Mutating a minibinder against an EF-hand domain-containing protein

The target is an EF-hand domain-containing protein from Actinomycetes.

Target sequence: MQLRKLDKAFSHLDADGSGFVERQDLNNLGVRLLANFGTAHDAPKAQRIAEDFALFWQELAKALDVDQDERLTRQEWRQGMTSAFVHGDAFDRSFRPGALAVLRLADTDDDGRVSRDEFAAMQRAFGTPAGEINLAFDRLDADEDGYLTIDELMVGVRQFYIGADETAPGNWFFGTV

Starting binder: SKREELLENMIKSAKEAIEIYEDQLEKLESGEVEVEQLPLQLDEEELKERIKILKKFLKRLKEDLEEEIEKEEEEERRR

Every structure and binding outcome here is computed, and none has been measured.

Candidate 1 is E16S/F57W. Binder E16, on helix 1, hydrogen-bonds to target N28, and F57, on helix 2, lies against target V31, L34, A35 and A40. The candidate is predicted to bind far worse than the start, which remains the baseline. Both new residues keep those contacts, while binder S13 loses target N28. The bulkier tryptophan may nudge the helices out of place, but the contacts do not explain so large a drop.

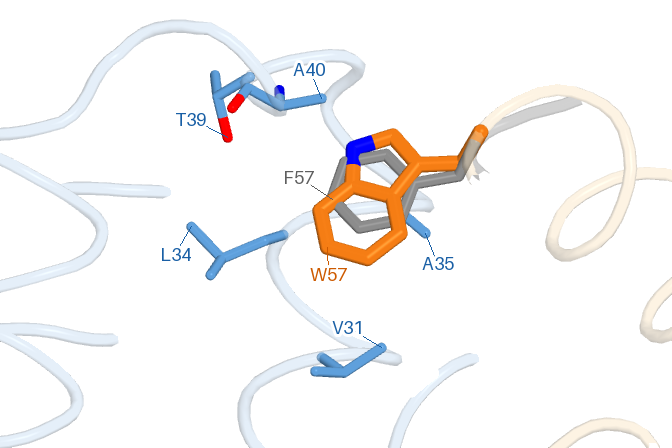
Binder F57W beside target V31, L34, A35 and A40, with the old side chain gray, the new one orange and target residues blue. Throughout, dashed lines are the polar contacts of just the one model drawn; a bond that most other predictions lack is treated as absent in the text.

Candidate 2 is K12Y/F57Y. On helix 1, binder K12 only grazes target Q24, while F57 covers the hydrophobic patch around target V31. Predicted binding improves, and this becomes the baseline. Y12 rests on target Q24. Y57 keeps target V31, L34 and A35, adds G38 and hydrogen-bonds to the T39 backbone. Its hydroxyl plausibly adds a polar anchor without sacrificing ring packing, though either mutation could supply the gain.

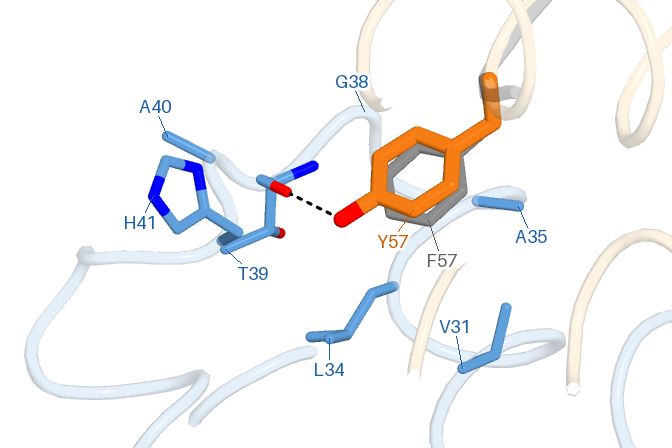
Binder F57Y with target V31, L34, A35, G38 and T39.

Candidate 3, S13L/E16T, changes helix 1, where binder S13 hydrogen-bonds to target Q24 and N28, and E16 also bonds to N28. It is predicted to bind far worse. No reliable placement emerges, so new contacts cannot be read. Leucine may be too large for the serine's close, polar site.

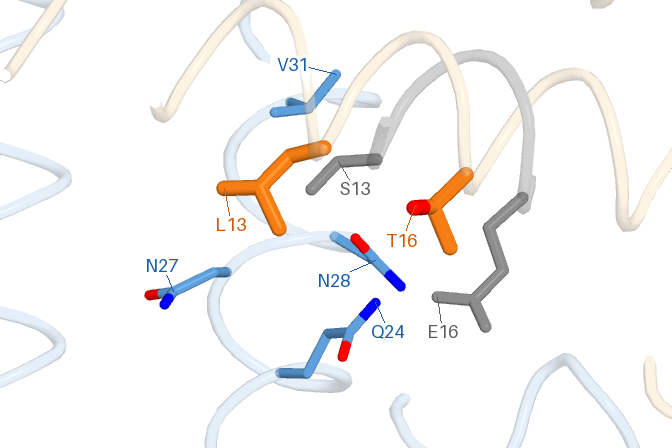
Binder S13L/E16T near target Q24, N27, N28 and V31.

Candidate 4 is M10D/P39V. Binder M10, on helix 1, touches target V31 and H41, and loop residue P39 meets target A15 and G17. Modelled binding is much worse. D10 retains only target V31, V39 moves to target S11, and binder D64 loses its hydrogen bond to target H41. A charge against valine is probably costly, and removing proline may loosen the loop.

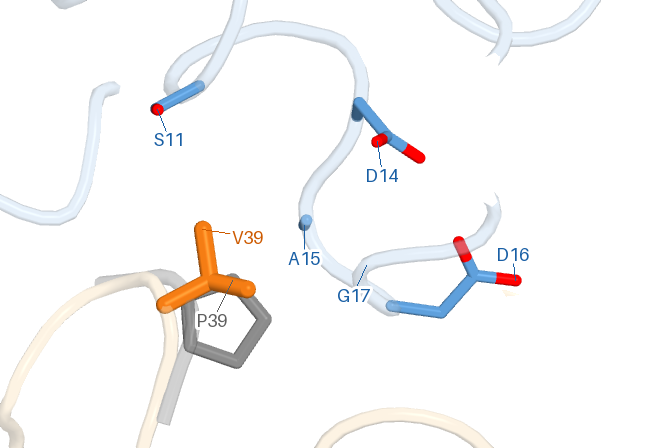
Binder P39V with target S11, A15 and G17.

Candidate 5 makes L7Q/I20L on helix 1. Binder L7 contacts target H41, and I20 sits against target A15 and D16. The pair is predicted to bind worse. Both replacements keep their partners, but binder helix 2 loses contact with target N36 and G38. A changed side-chain shape might shift the binder subtly, though the cause is unclear.

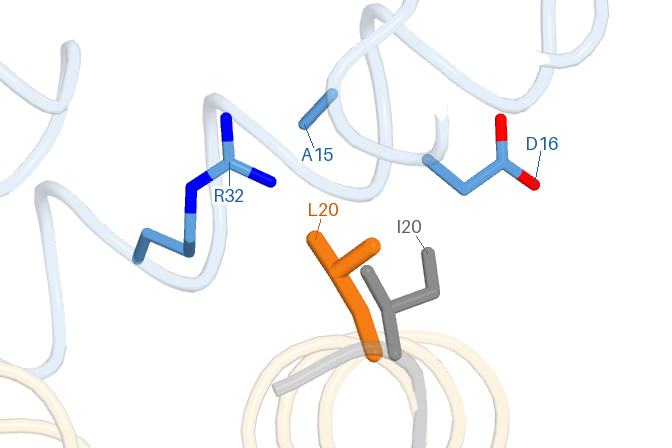
Binder I20L beside target A15, D16 and R32.

Candidate 6 is Q24F/L42W. Binder Q24, on helix 1, hydrogen-bonds to the target A15 backbone, and loop residue L42 leans on target P129. Predicted binding is about unchanged, so the baseline stays. F24 hardly reaches target A15, whereas W42 spreads over target R124, G127 and A130 and bonds to the T128 backbone. Gains and losses may cancel.

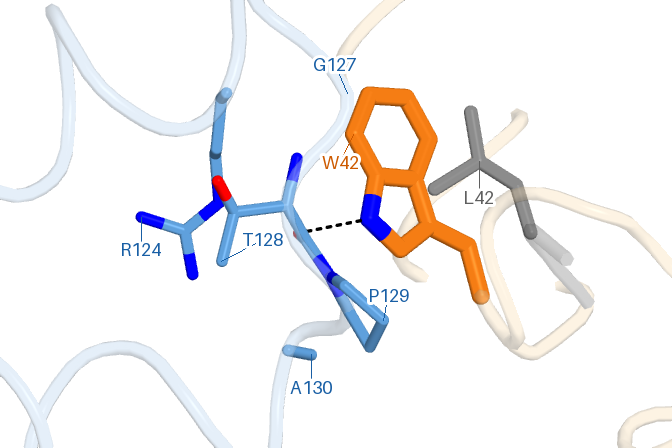
Binder L42W with target R124 and G127 through A130.

Candidate 7 is Y12H/L40M. Binder Y12 rests on target Q24, and L40, in the loop, on target S11 and A15. It is predicted to bind about as well and is not kept. Binder H12 only brushes target Q24, while M40 contacts target S11, H12 and G127. Methionine seems a fair hydrophobic substitute, and close packing at binder position 12 may be dispensable.

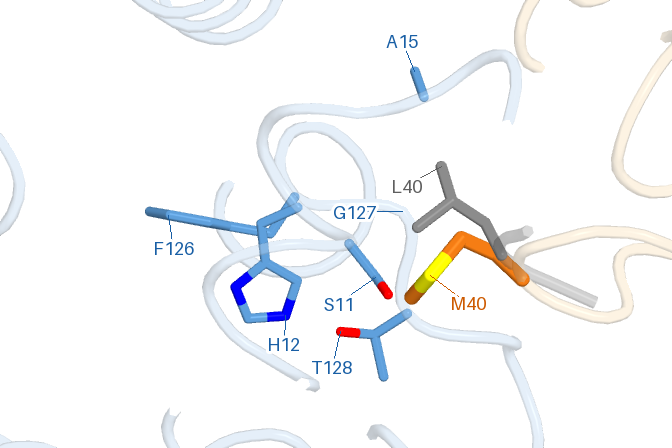
Binder L40M among target S11, H12, A15 and G127.

Candidate 8 is A14K/D64L. Binder A14, on helix 1, is just within reach of target V31, and D64, on helix 2, hydrogen-bonds to target H41. The prediction is for far worse binding, with no dependable bound arrangement. Lysine may crowd a hydrophobic spot, and a leucine side chain cannot hydrogen-bond, but their effects are not separable.

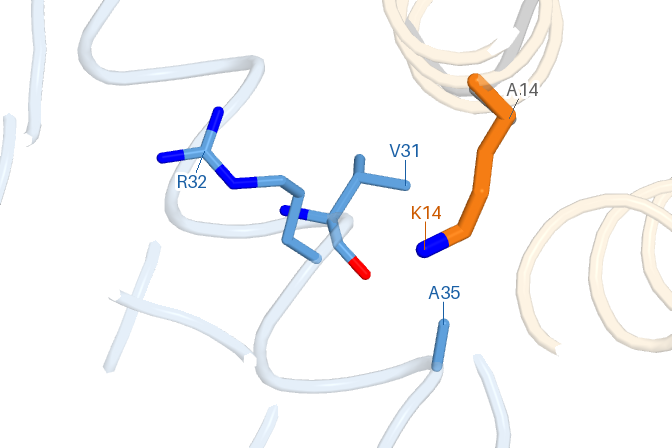
Binder A14K, laid onto the baseline pose, near target V31, R32 and A35.

Candidate 9 is L42D/L54K. Binder L42 touches target P129, and L54, on helix 2, lies along target R32. Computed binding is far worse. The binder docks differently, with salt bridges from D42 to target R71 and from K54 to target E70 and E76. Lysine beside target R32 would bring like charges together, which may disfavor the original site.

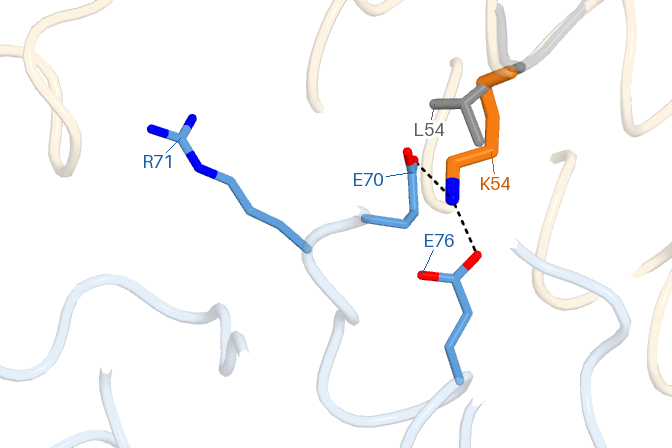
Binder L54K with target E70, R71 and E76, the old binder laid onto the candidate's pose.

Candidate 10 is Y21Q/R60H. Binder Y21, on helix 1, contacts target R32. On helix 2, R60 touches target A40 and bonds to the G38 backbone. Predicted binding holds about level, and the baseline is unchanged. Neither new residue keeps a lasting target contact, suggesting that both positions are peripheral.

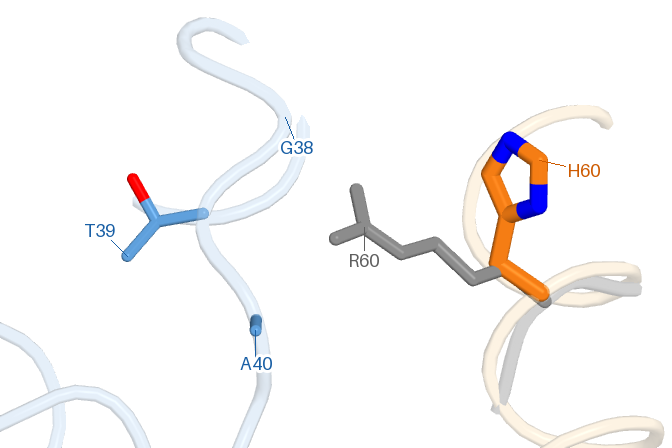
Binder R60H near target G38, T39 and A40.

Candidate 11 is L7W/I20K, replacing binder residues that meet target H41 and target A15 and D16, respectively. It is predicted to bind worse. W7 moves to target A43, while K20 keeps target D16, loses A15 and forms a salt bridge with D25. Together with candidate 5, this hints that isoleucine's shape suits position 20, although both candidates also alter L7.

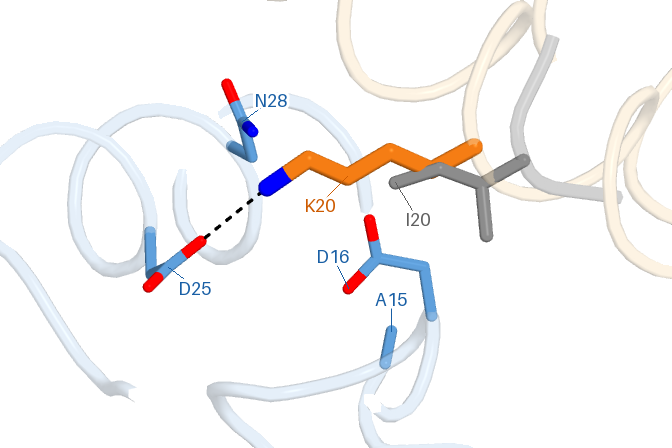
Binder I20K with target A15, D16 and D25.

Candidate 12 makes L54M/Y57N on helix 2. Binder L54 contacts target R32, and Y57 covers the target V31 patch while bonding to T39. Modelled binding worsens sharply, and the binder cannot be placed with confidence. Losing the ring is the likelier cause, since small, polar asparagine is a poor cover for a hydrophobic surface.

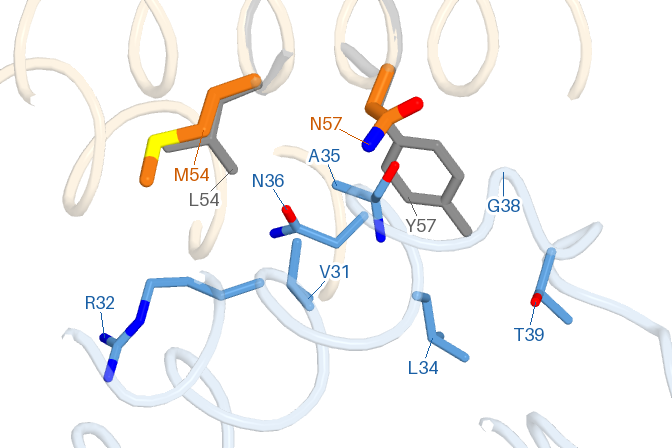
Binder L54M/Y57N, laid onto the baseline pose, with target V31, R32, L34, A35 and T39.

Candidate 13 is E46F/L54M. Binder E46, on helix 2, touches target P129 and A130 and bonds to the A130 backbone, while L54 meets target R32. Binding is predicted to be about the same, and neither mutation is kept. F46 turns to target R124 and G127, and M54 touches target R32 and A35. Methionine's apparent acceptability points further to Y57N in candidate 12.

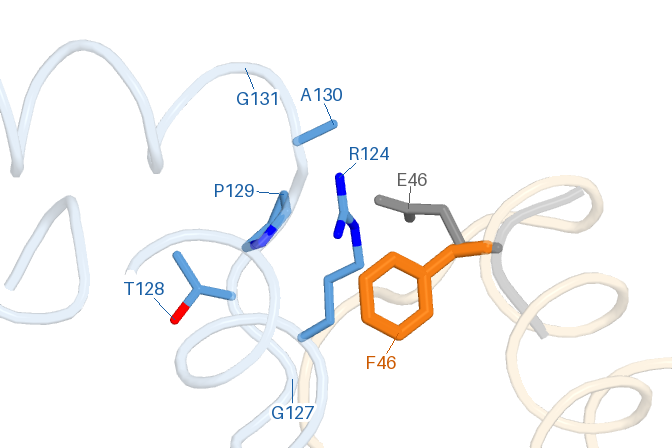
Binder E46F beside target R124, G127, P129 and A130.

Candidate 14 is E16Y/E46L. These binder glutamates hydrogen-bond to target N28 and the A130 backbone, respectively. The result is predicted to bind far worse. Y16 lies against target N28 and bonds to D16 instead, L46 has no stable partner, and binder R50 loses its bond to target T128. Unlike phenylalanine, leucine finds no replacement contacts, which may contribute alongside the added bulk at position 16.

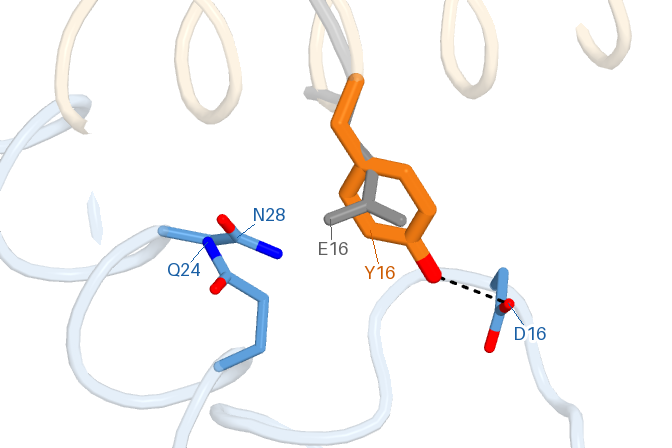
Binder E16Y with target D16, Q24 and N28.

Candidate 15 is Y57T/D64Y. Binder Y57 spans target V31, L34, A35, G38 and T39, and D64 bonds to target H41. Predicted binding is worse. The pose shifts, with T57 holding only target L34 and A35, while Y64 bonds to target H41 and extends over D42, A43 and A46. That added surface apparently fails to make up for the ring at position 57.

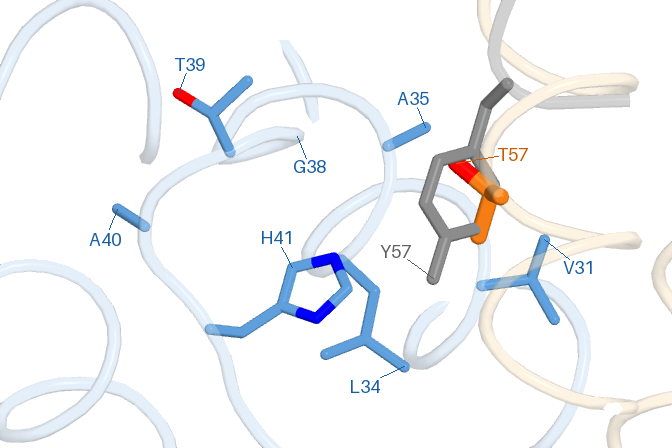
Binder Y57T with target V31, L34, A35 and T39.

Candidate 16 is L7Y/L42N. The binder leucines touch target H41 and P129, respectively. Expected binding shows little change, so the baseline stands. Y7 skims target A43, and N42 hydrogen-bonds to the target G127 backbone. Both positions look permissive, which casts more suspicion on the I20 mutations and L54K in earlier pairs.

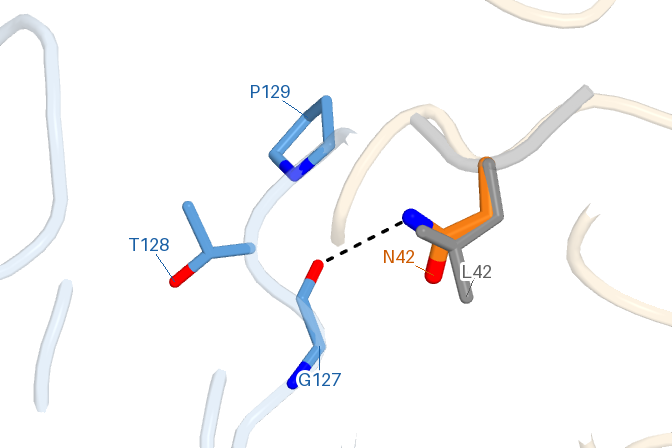
Binder L42N beside target G127, T128 and P129.

Candidate 17 makes R50W/D64H on helix 2. Binder R50 hydrogen-bonds to the backbone of target R124 and T128, and D64 to target H41. It is predicted to bind similarly and is set aside. W50 lies against target R32, N36, R124 and A125, while H64 touches target H41 without bonding. Broader packing may offset the lost hydrogen bonds.

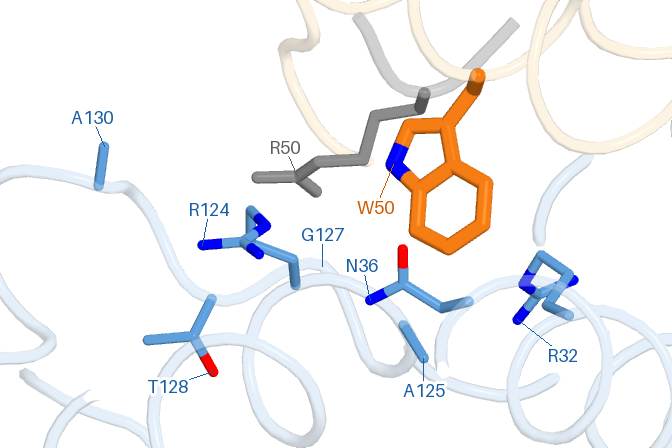
Binder R50W among target R32, N36, R124 and A125.

Candidate 18 is E16Q/E46D. Binder E16 bonds to target N28, and E46 touches target P129 and bonds to the A130 backbone. The candidate is predicted to bind better and becomes the baseline. Both hydrogen bonds persist, though D46 no longer touches target P129. Neutral glutamine may ease repulsion near target D16, and the shorter aspartate may cost less to hold still, but the contacts alone do not explain the gain and neither mutation is tested alone.

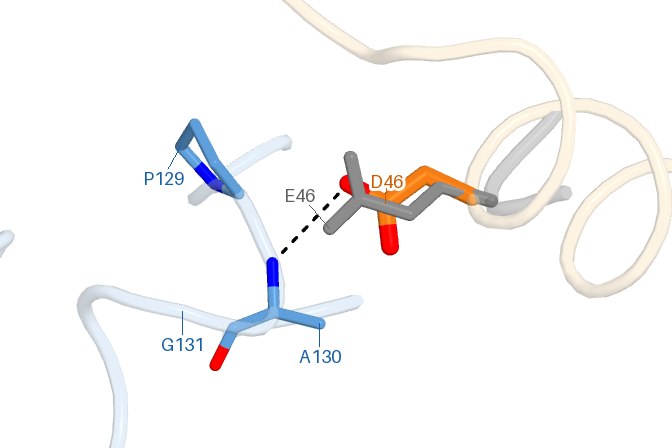
Binder E46D with target P129, A130 and G131.

The best design is candidate 18, which carries K12Y/E16Q/E46D/F57Y. It is predicted to bind far better than the start, with a confidently modelled interface.

Final binder: SKREELLENMIYSAKQAIEIYEDQLEKLESGEVEVEQLPLQLDEEDLKERIKILKKYLKRLKEDLEEEIEKEEEEERRR

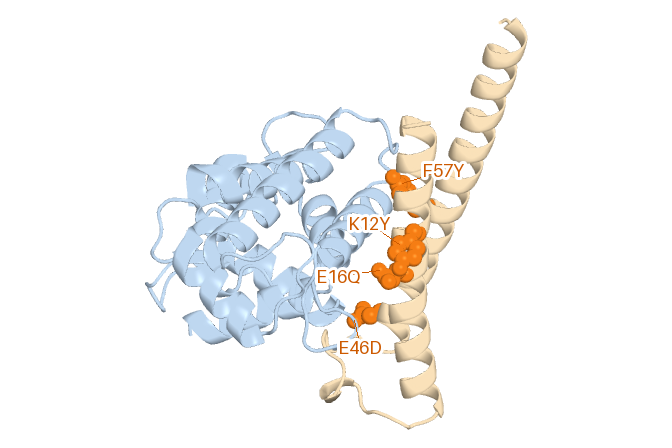
The whole final complex, with the target pale blue, the binder pale orange and the K12Y/E16Q/E46D/F57Y side chains as orange spheres.

Because mutations come in pairs, the preferences of single positions are inferences. On helix 2, the predictions favor a ring at binder position 57 over target V31, L34 and A35, ideally tyrosine, which also reaches the T39 backbone. They favor leucine or methionine at 54 against target R32, aspartate at 46 bonding to the target A130 backbone, and a polar residue at 64 beside target H41.

On helix 1, they favor hydrophobic M10 on target V31, small residues at 13 and 14, glutamine at 16 for target N28, and isoleucine at 20 on target A15 and D16. In the loop, proline is the safer choice at 39. Binder positions 7, 12, 21, 24, 40, 42, 50 and 60 each tolerate at least one substitution.

The predictions disfavor new charges at binder positions 10, 14, 20 and 54, added bulk at 13 and 16, and either tryptophan or a small polar residue at 57. New salt bridges and extra contacts elsewhere do not rescue predicted binding in the candidates that disturb this central packing.